Substitutions in a minibinder against a DnaD domain-containing protein

The target is a DnaD domain-containing protein from Bacillaceae, and the sequence used here may be a single domain of it.

Target sequence: MNKQLTDPEFLSFCENAMPIDVVEKFTDNNIRGLENIALRSISTRNKLPANVVNLLVAYFYSHYGNQVYNRNDLARLYDYWASKDVRTMTQAAEMTNEDIEEVLKTLK

The starting design is a 92-residue helical minibinder: SREEEEIFFLDDIIEALASAVSELEEEGGLSEEDIREALKRFARELKEELSPEQFRKLRDRVRELRRKFKNDPEDVYVLSKILDAVEDVLGE

Structure prediction before any mutation:
Amino acid sequence: MNKQLTDPEFLSFCENAMPIDVVEKFTDNNIRGLENIALRSISTRNKLPANVVNLLVAYFYSHYGNQVYNRNDLARLYDYWASKDVRTMTQAAEMTNEDIEEVLKTLK
Amino acid sequence: SREEEEIFFLDDIIEALASAVSELEEEGGLSEEDIREALKRFARELKEELSPEQFRKLRDRVRELRRKFKNDPEDVYVLSKILDAVEDVLGE
């Protein structure tokens, strides 16, 4: 489990943050170009609450923030959490206990 | 505003095309030519769904984003694949 993702102060930050602000905590360089467009697209999908989306983004970018990743994997995780009816930050924090690489392997 | 809504509309289409580039590359076993032909099929479908003016605006927006993000090789690569397909379809 990533200790930062369960820290009450960080969870409080996620309640009202913008997704880009969350990503910036986990990257050496600011998120760029097409990733801003992708984040806007996922933020408007309305299947998950905004605070939950922020924790989803934190979960993804805490692992992949400085790595090469498949641009579709964030959308795959979004749909997975939506399929599990993740509605609260407590439920979202529980989802972050799963090994993200194992989760993504099963979603392809 | 209407201008902002049109940009969001075009950017949503571009995001879908960028996603398609990634899915095609993830498939494995596809040549560069196979990927290009698949992207052209997607572009032809878009041309049928959009007005000619909207399709040209899509092409112009892809060019604009490629210039804007010129310092990001991943963005340039993806946007160039999209632009090649859209321009090929315009030339048919």

The site spans two stretches of the target. One runs from I31 to S41, where G33, L34, I37 and A38 form a nonpolar helical patch between R32 and R40. The other is more polar and includes N70, R71, N72 and R76, with K108 nearby. All structures are computed, and each change is judged from its predicted interface, with nothing measured.

Round 1 makes D11G in the binder's first helix, where the aspartate rests against target I37. The variant comes out far behind the starting design in the prediction, and the binder can no longer be placed with confidence. Glycine removes the side chain and tends to loosen a helix, and either effect could be responsible.

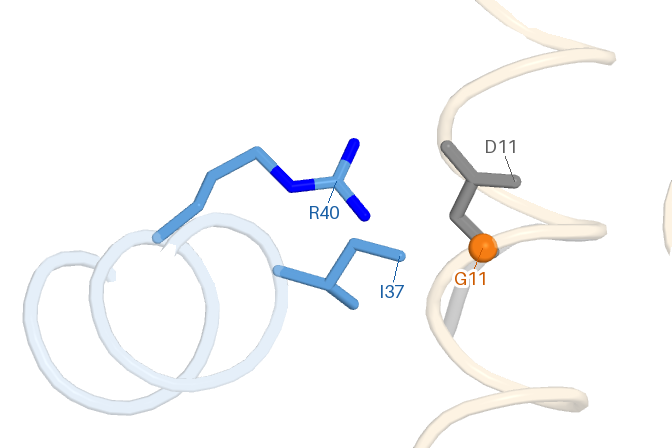
D11G beside target I37 and R40, with the old side chain in gray, the new one in orange and target residues in blue. Here and below, any dashes link polar atoms that lie close in one sampled model; only those that persist from model to model count as bonds in the text.

Round 2 tries D75E in the binder's fourth helix. D75 touches target L34 and hydrogen-bonds to its backbone. Predicted affinity is much lower, and no reliable binding mode emerges. The charge is unchanged, so the extra methylene probably puts the carboxylate out of position for that backbone bond.

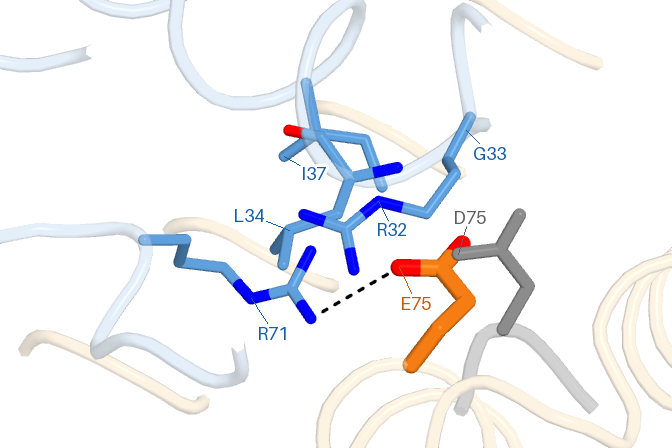
D75E with target R32, G33, L34, I37 and R71.

In round 3 the substitution is L79M, a turn further along the same helix, where leucine sits against target L34. The prediction puts it far behind, with the complex left uncertain. Methionine is also nonpolar, which suggests that side-chain shape or rigidity matters here.

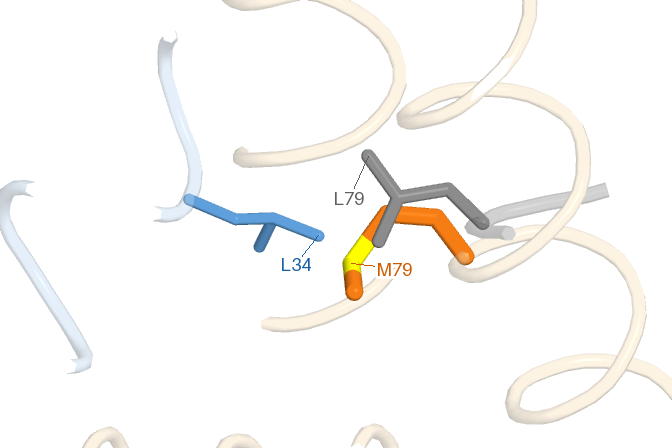
L79M next to target L34.

Round 4 changes the same leucine, again in contact with target L34, through L79F. This variant comes out ahead in the prediction and becomes the running best. The ring reaches target G33, L34 and I37, and likely covers the nonpolar patch more fully than leucine or flexible methionine. Elsewhere, binder D11 gains a salt bridge to target R40, while binder F69 and D75 stop packing against target L34.

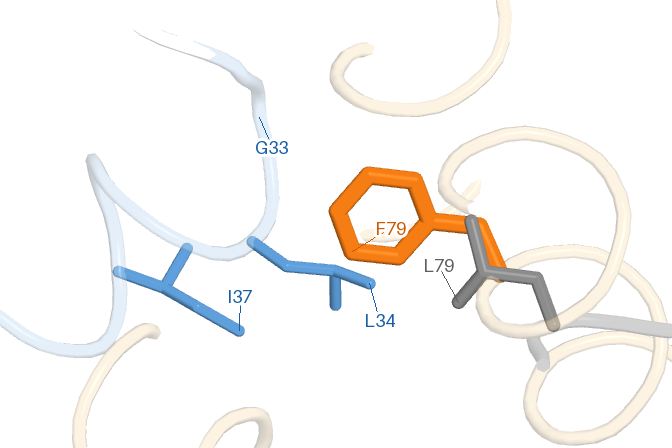
L79F with target G33, L34 and I37.

Round 5 makes E92Q at the binder's C-terminus, which has no consistent contact with the target. Predicted affinity is about the same, and E92 stays. Glutamine finds no steady partner either, so the charge at this end appears to matter little.

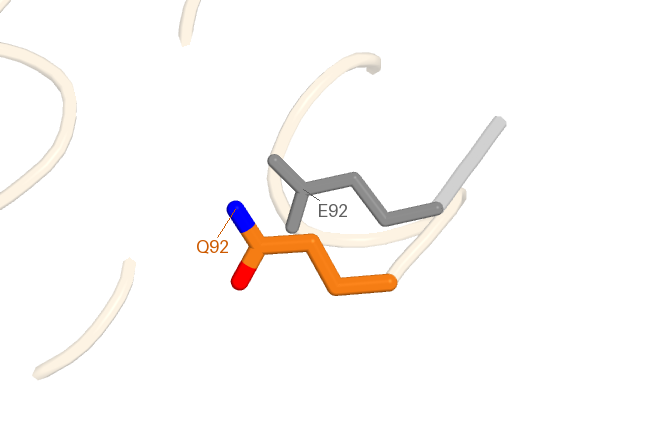
E92Q, with no target residue near enough to draw.

Round 6 tests D72L in the loop before the binder's fourth helix, where the aspartate lies against target R32. The design falls far behind in the prediction and has no dependable placement. An acid suits a neighbouring arginine, and this pair forms a salt bridge in the starting design. Leucine may lose that attraction or disturb the loop.

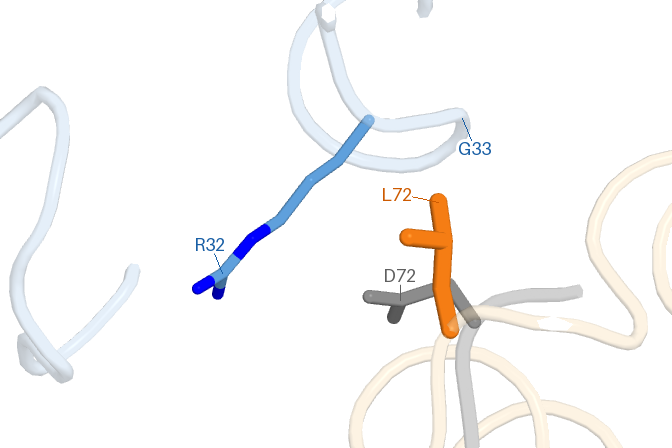
D72L near target R32 and G33.

Round 7 introduces E74F early in the fourth helix, at a glutamate that touches target L34. Predicted affinity drops sharply. With no trustworthy pose to inspect, the cause is open, but a bulky ring may fit poorly where an acid could complement the nearby target R32 and R71.

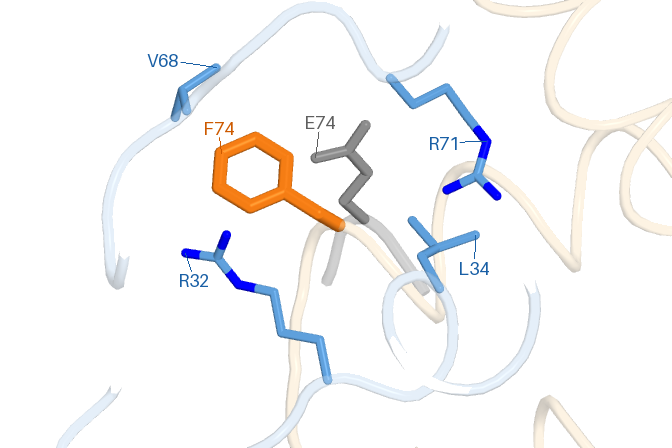
E74F among target R32, L34, V68 and R71.

Round 8 combines S19Q, E26L, F69Q and D75Q. Binder S19 hydrogen-bonds to target N72, and binder E26 bonds to target N70 and pairs with R76. Binder F69 lies over target R32, G33 and N36, while binder D75 bonds to the backbone of target G33 and L34. The combination comes out far behind in the prediction, without a settled pose. Both stretches of the site are affected at once, so no single substitution can take the blame.

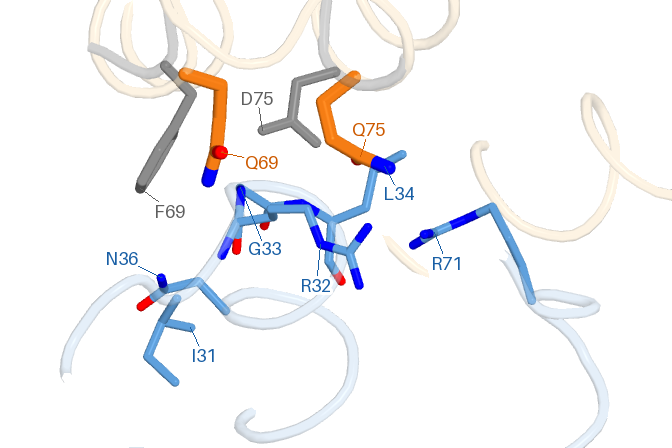
F69Q and D75Q, laid onto the earlier design's pose, with target R32, G33, L34 and N36.

Round 9 makes V78N, at a fourth-helix valine that contacts target L34. Predicted affinity is far lower, and the binder's position becomes uncertain. A polar amide is probably a poor partner for that leucine.

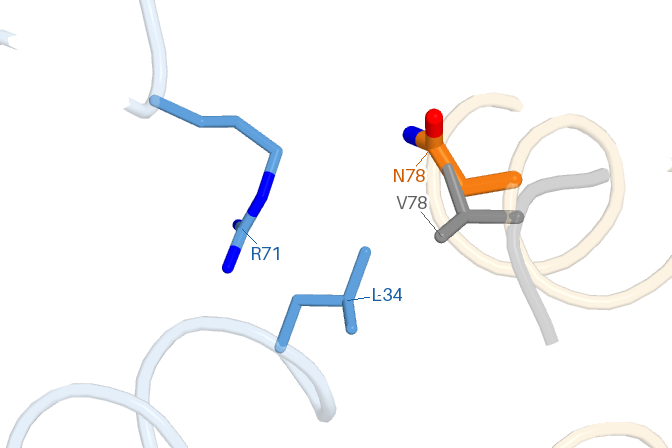
V78N beside target L34 and R71.

Round 10 tries S19L in the first helix, replacing the serine that hydrogen-bonds to target N72. Predicted affinity is higher, so L19 joins F79 in the running best. Leucine now leans on target N72, and binder S22 picks up a hydrogen bond to that residue, although binder D11 loses touch with target I37. The gain may come from adding packing while a neighbour keeps the asparagine bonded.

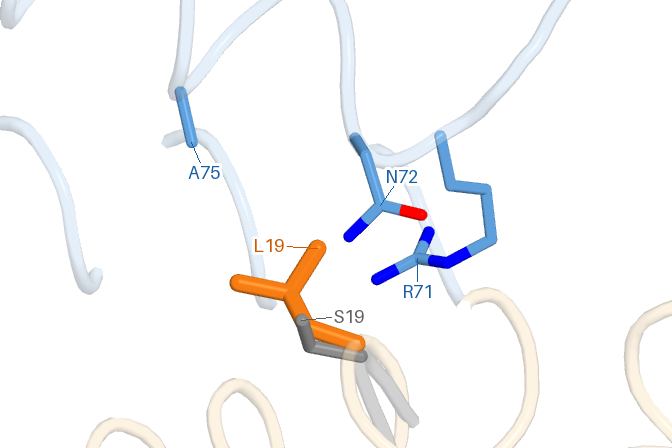
S19L with target R71, N72 and A75.

Round 11 brings E15L, L19S, E53R and F69Y together. Binder E15 touches target A38 and S41 and forms a salt bridge with R71, and binder L19 rests on target N72. In the binder's third helix, E53 has no regular partner, and F69 covers target R32, G33 and N36. The set comes out ahead in the prediction, and all four substitutions are carried forward, including the return to serine.

Binder L15 now sits on target I37 and A38, and binder S19 touches target N72 while bonding to the backbone of R71, as binder S22 now does too. Binder Y69 keeps target R32 and G33, and binder R53 still has no steady contact. Wider coverage of the nonpolar patch by L15 is a plausible contributor, but its share is not isolated.

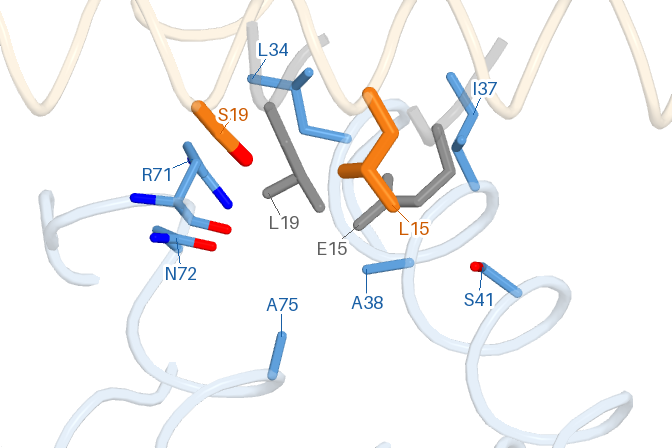
E15L and L19S with target I37, A38, S41, R71 and N72.

Round 12 makes D11Y, at an aspartate that now touches target I37 and forms a salt bridge with R40. The prediction places it far behind the running best. Tyrosine lies against target R40 but supplies neither the charge pair nor the I37 contact. Taken with the glycine result, this suggests that a short acidic side chain suits the position.

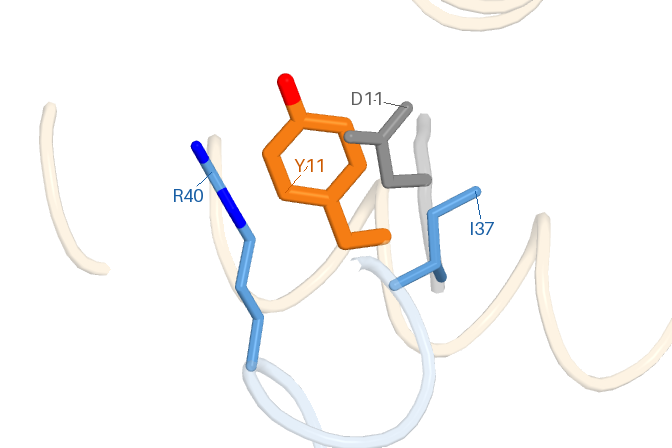
D11Y beside target I37 and R40.

Round 13 reverses a first-helix charge with E23R. The glutamate hydrogen-bonds to target N70 and pairs with R76. Predicted affinity is much lower. Both interactions disappear, and the new arginine sits close to target R76, so attraction has likely turned into repulsion. Binder S19 also loses its bond to the backbone of target R71.

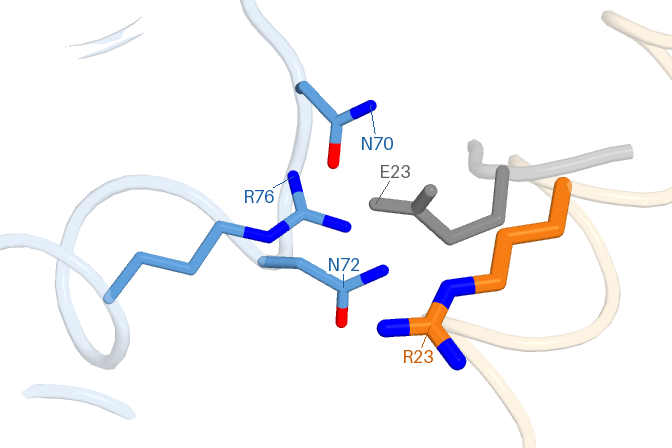
E23R with target N70, N72 and R76.

Round 14 combines F8E, S22E, Y69F and F79L. Binder F8 rests on target R40, and binder S22 touches target N70 and bonds to the R71 backbone. Binder Y69 contacts target R32 and G33, and binder F79 contacts target L34 and I37. This variant lands far behind in the prediction.

Binder E8 only grazes target R40 and T44, and binder E22 trades the backbone bond for a salt bridge with target R71. Binder F69 shifts onto target G33, L34 and I37, while binder L79 keeps only L34. New salt bridges apparently do not compensate for what is lost. Undoing the round 4 substitution may contribute, though the four effects cannot be separated.

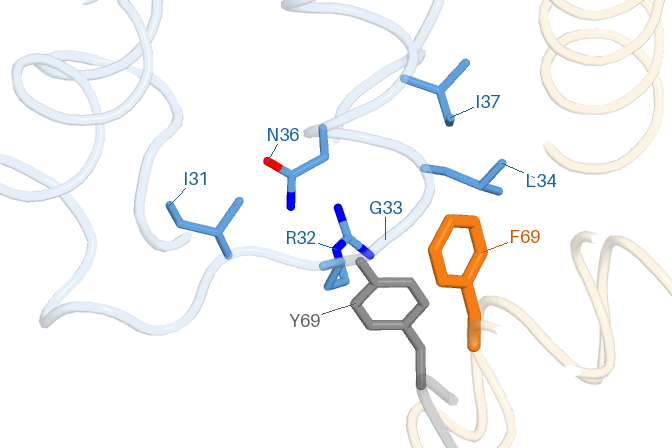
Y69F with target R32, G33, L34 and I37.

Round 15 tests E26T near the end of the first helix, where glutamate lies against target N70, hydrogen-bonds to it and pairs with K108. Predicted affinity falls steeply. Threonine just brushes target N70 and, being short and neutral, probably cannot replace either the reach or the charge.

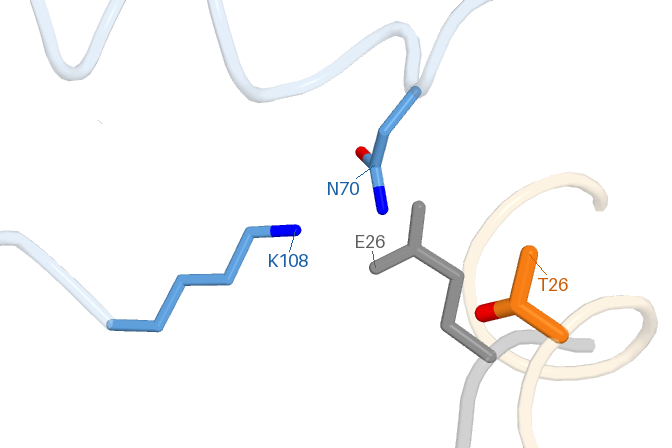
E26T near target N70 and K108.

In round 16, L15F replaces the leucine on target I37 and A38. It comes out far behind in the prediction. The ring keeps those contacts and adds target S41, so local packing does not explain the result. Binder S19 loses its bond to the target R71 backbone and binder S22 comes off target N70, hinting that the extra bulk shifts the helix.

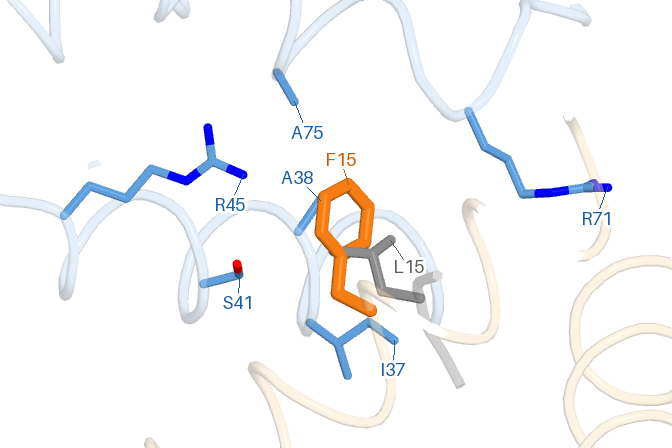
L15F with target I37, A38, S41 and R71.

Round 17 makes Y69W, at the tyrosine lying over target R32 and G33. The prediction is roughly level, and Y69 is retained. Tryptophan holds both contacts and adds target N36, so this position seems to accept different aromatic rings without rewarding extra size.

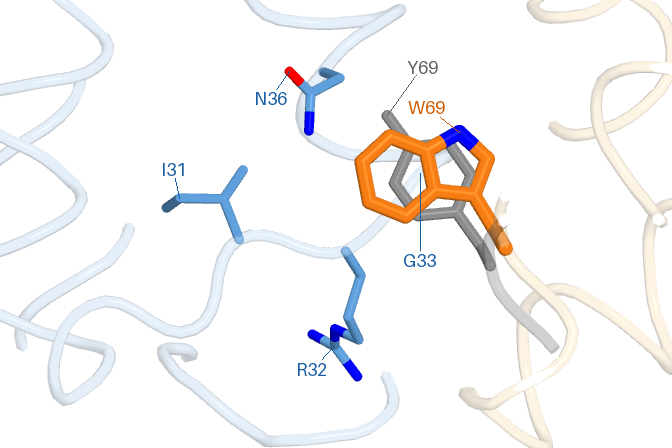
Y69W beside target I31, R32, G33 and N36.

Round 18 tries E23I, at the glutamate bonded to target N70 and paired with R76. Predicted affinity is far lower. Isoleucine loses both partners and makes only a glancing contact with target N72. Since a neutral residue fares badly as well as arginine, losing the glutamate's interactions is probably costly even without repulsion.

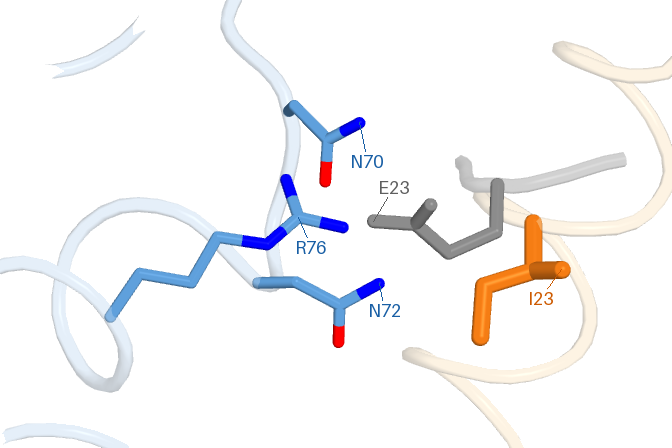
E23I with target N70, N72 and R76.

The best design overall is the one from round 11, which differs from the start by E15L, E53R, F69Y and L79F. Its predicted affinity is much higher than that of the starting design, and its interface is modelled with confidence.

Final sequence: SREEEEIFFLDDIILALASAVSELEEEGGLSEEDIREALKRFARELKEELSPRQFRKLRDRVRELRRKYKNDPEDVYVFSKILDAVEDVLGE

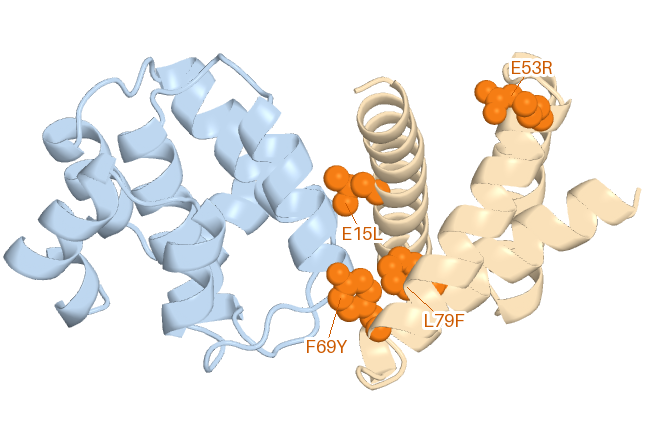
The final complex, with the target in pale blue, the binder in pale orange and the side chains that differ from the start as orange spheres.

The predictions favor a binder that covers target L34, I37 and A38 with well-fitted nonpolar side chains: phenylalanine at binder position 79, valine at 78 and leucine at 15. Tyrosine or tryptophan serves at 69, over target R32 and G33. Next to this patch, they favor a short aspartate at binder position 75 to meet the backbone of target G33 and L34.

Around that core, the preference is for acids facing the target's basic residues. Binder D11 pairs with target R40, binder D72 lies against target R32, and binder E23 and E26 share target N70 while pairing with R76 and K108 respectively. Binder serines at 19 and 22 bond to the target R71 backbone, although leucine is also accommodated at 19.

The changes to avoid, according to the predictions, are removing or reversing those acids, lengthening binder D75, making position 78 polar, placing methionine at 79, and putting phenylalanine at 15 or 74.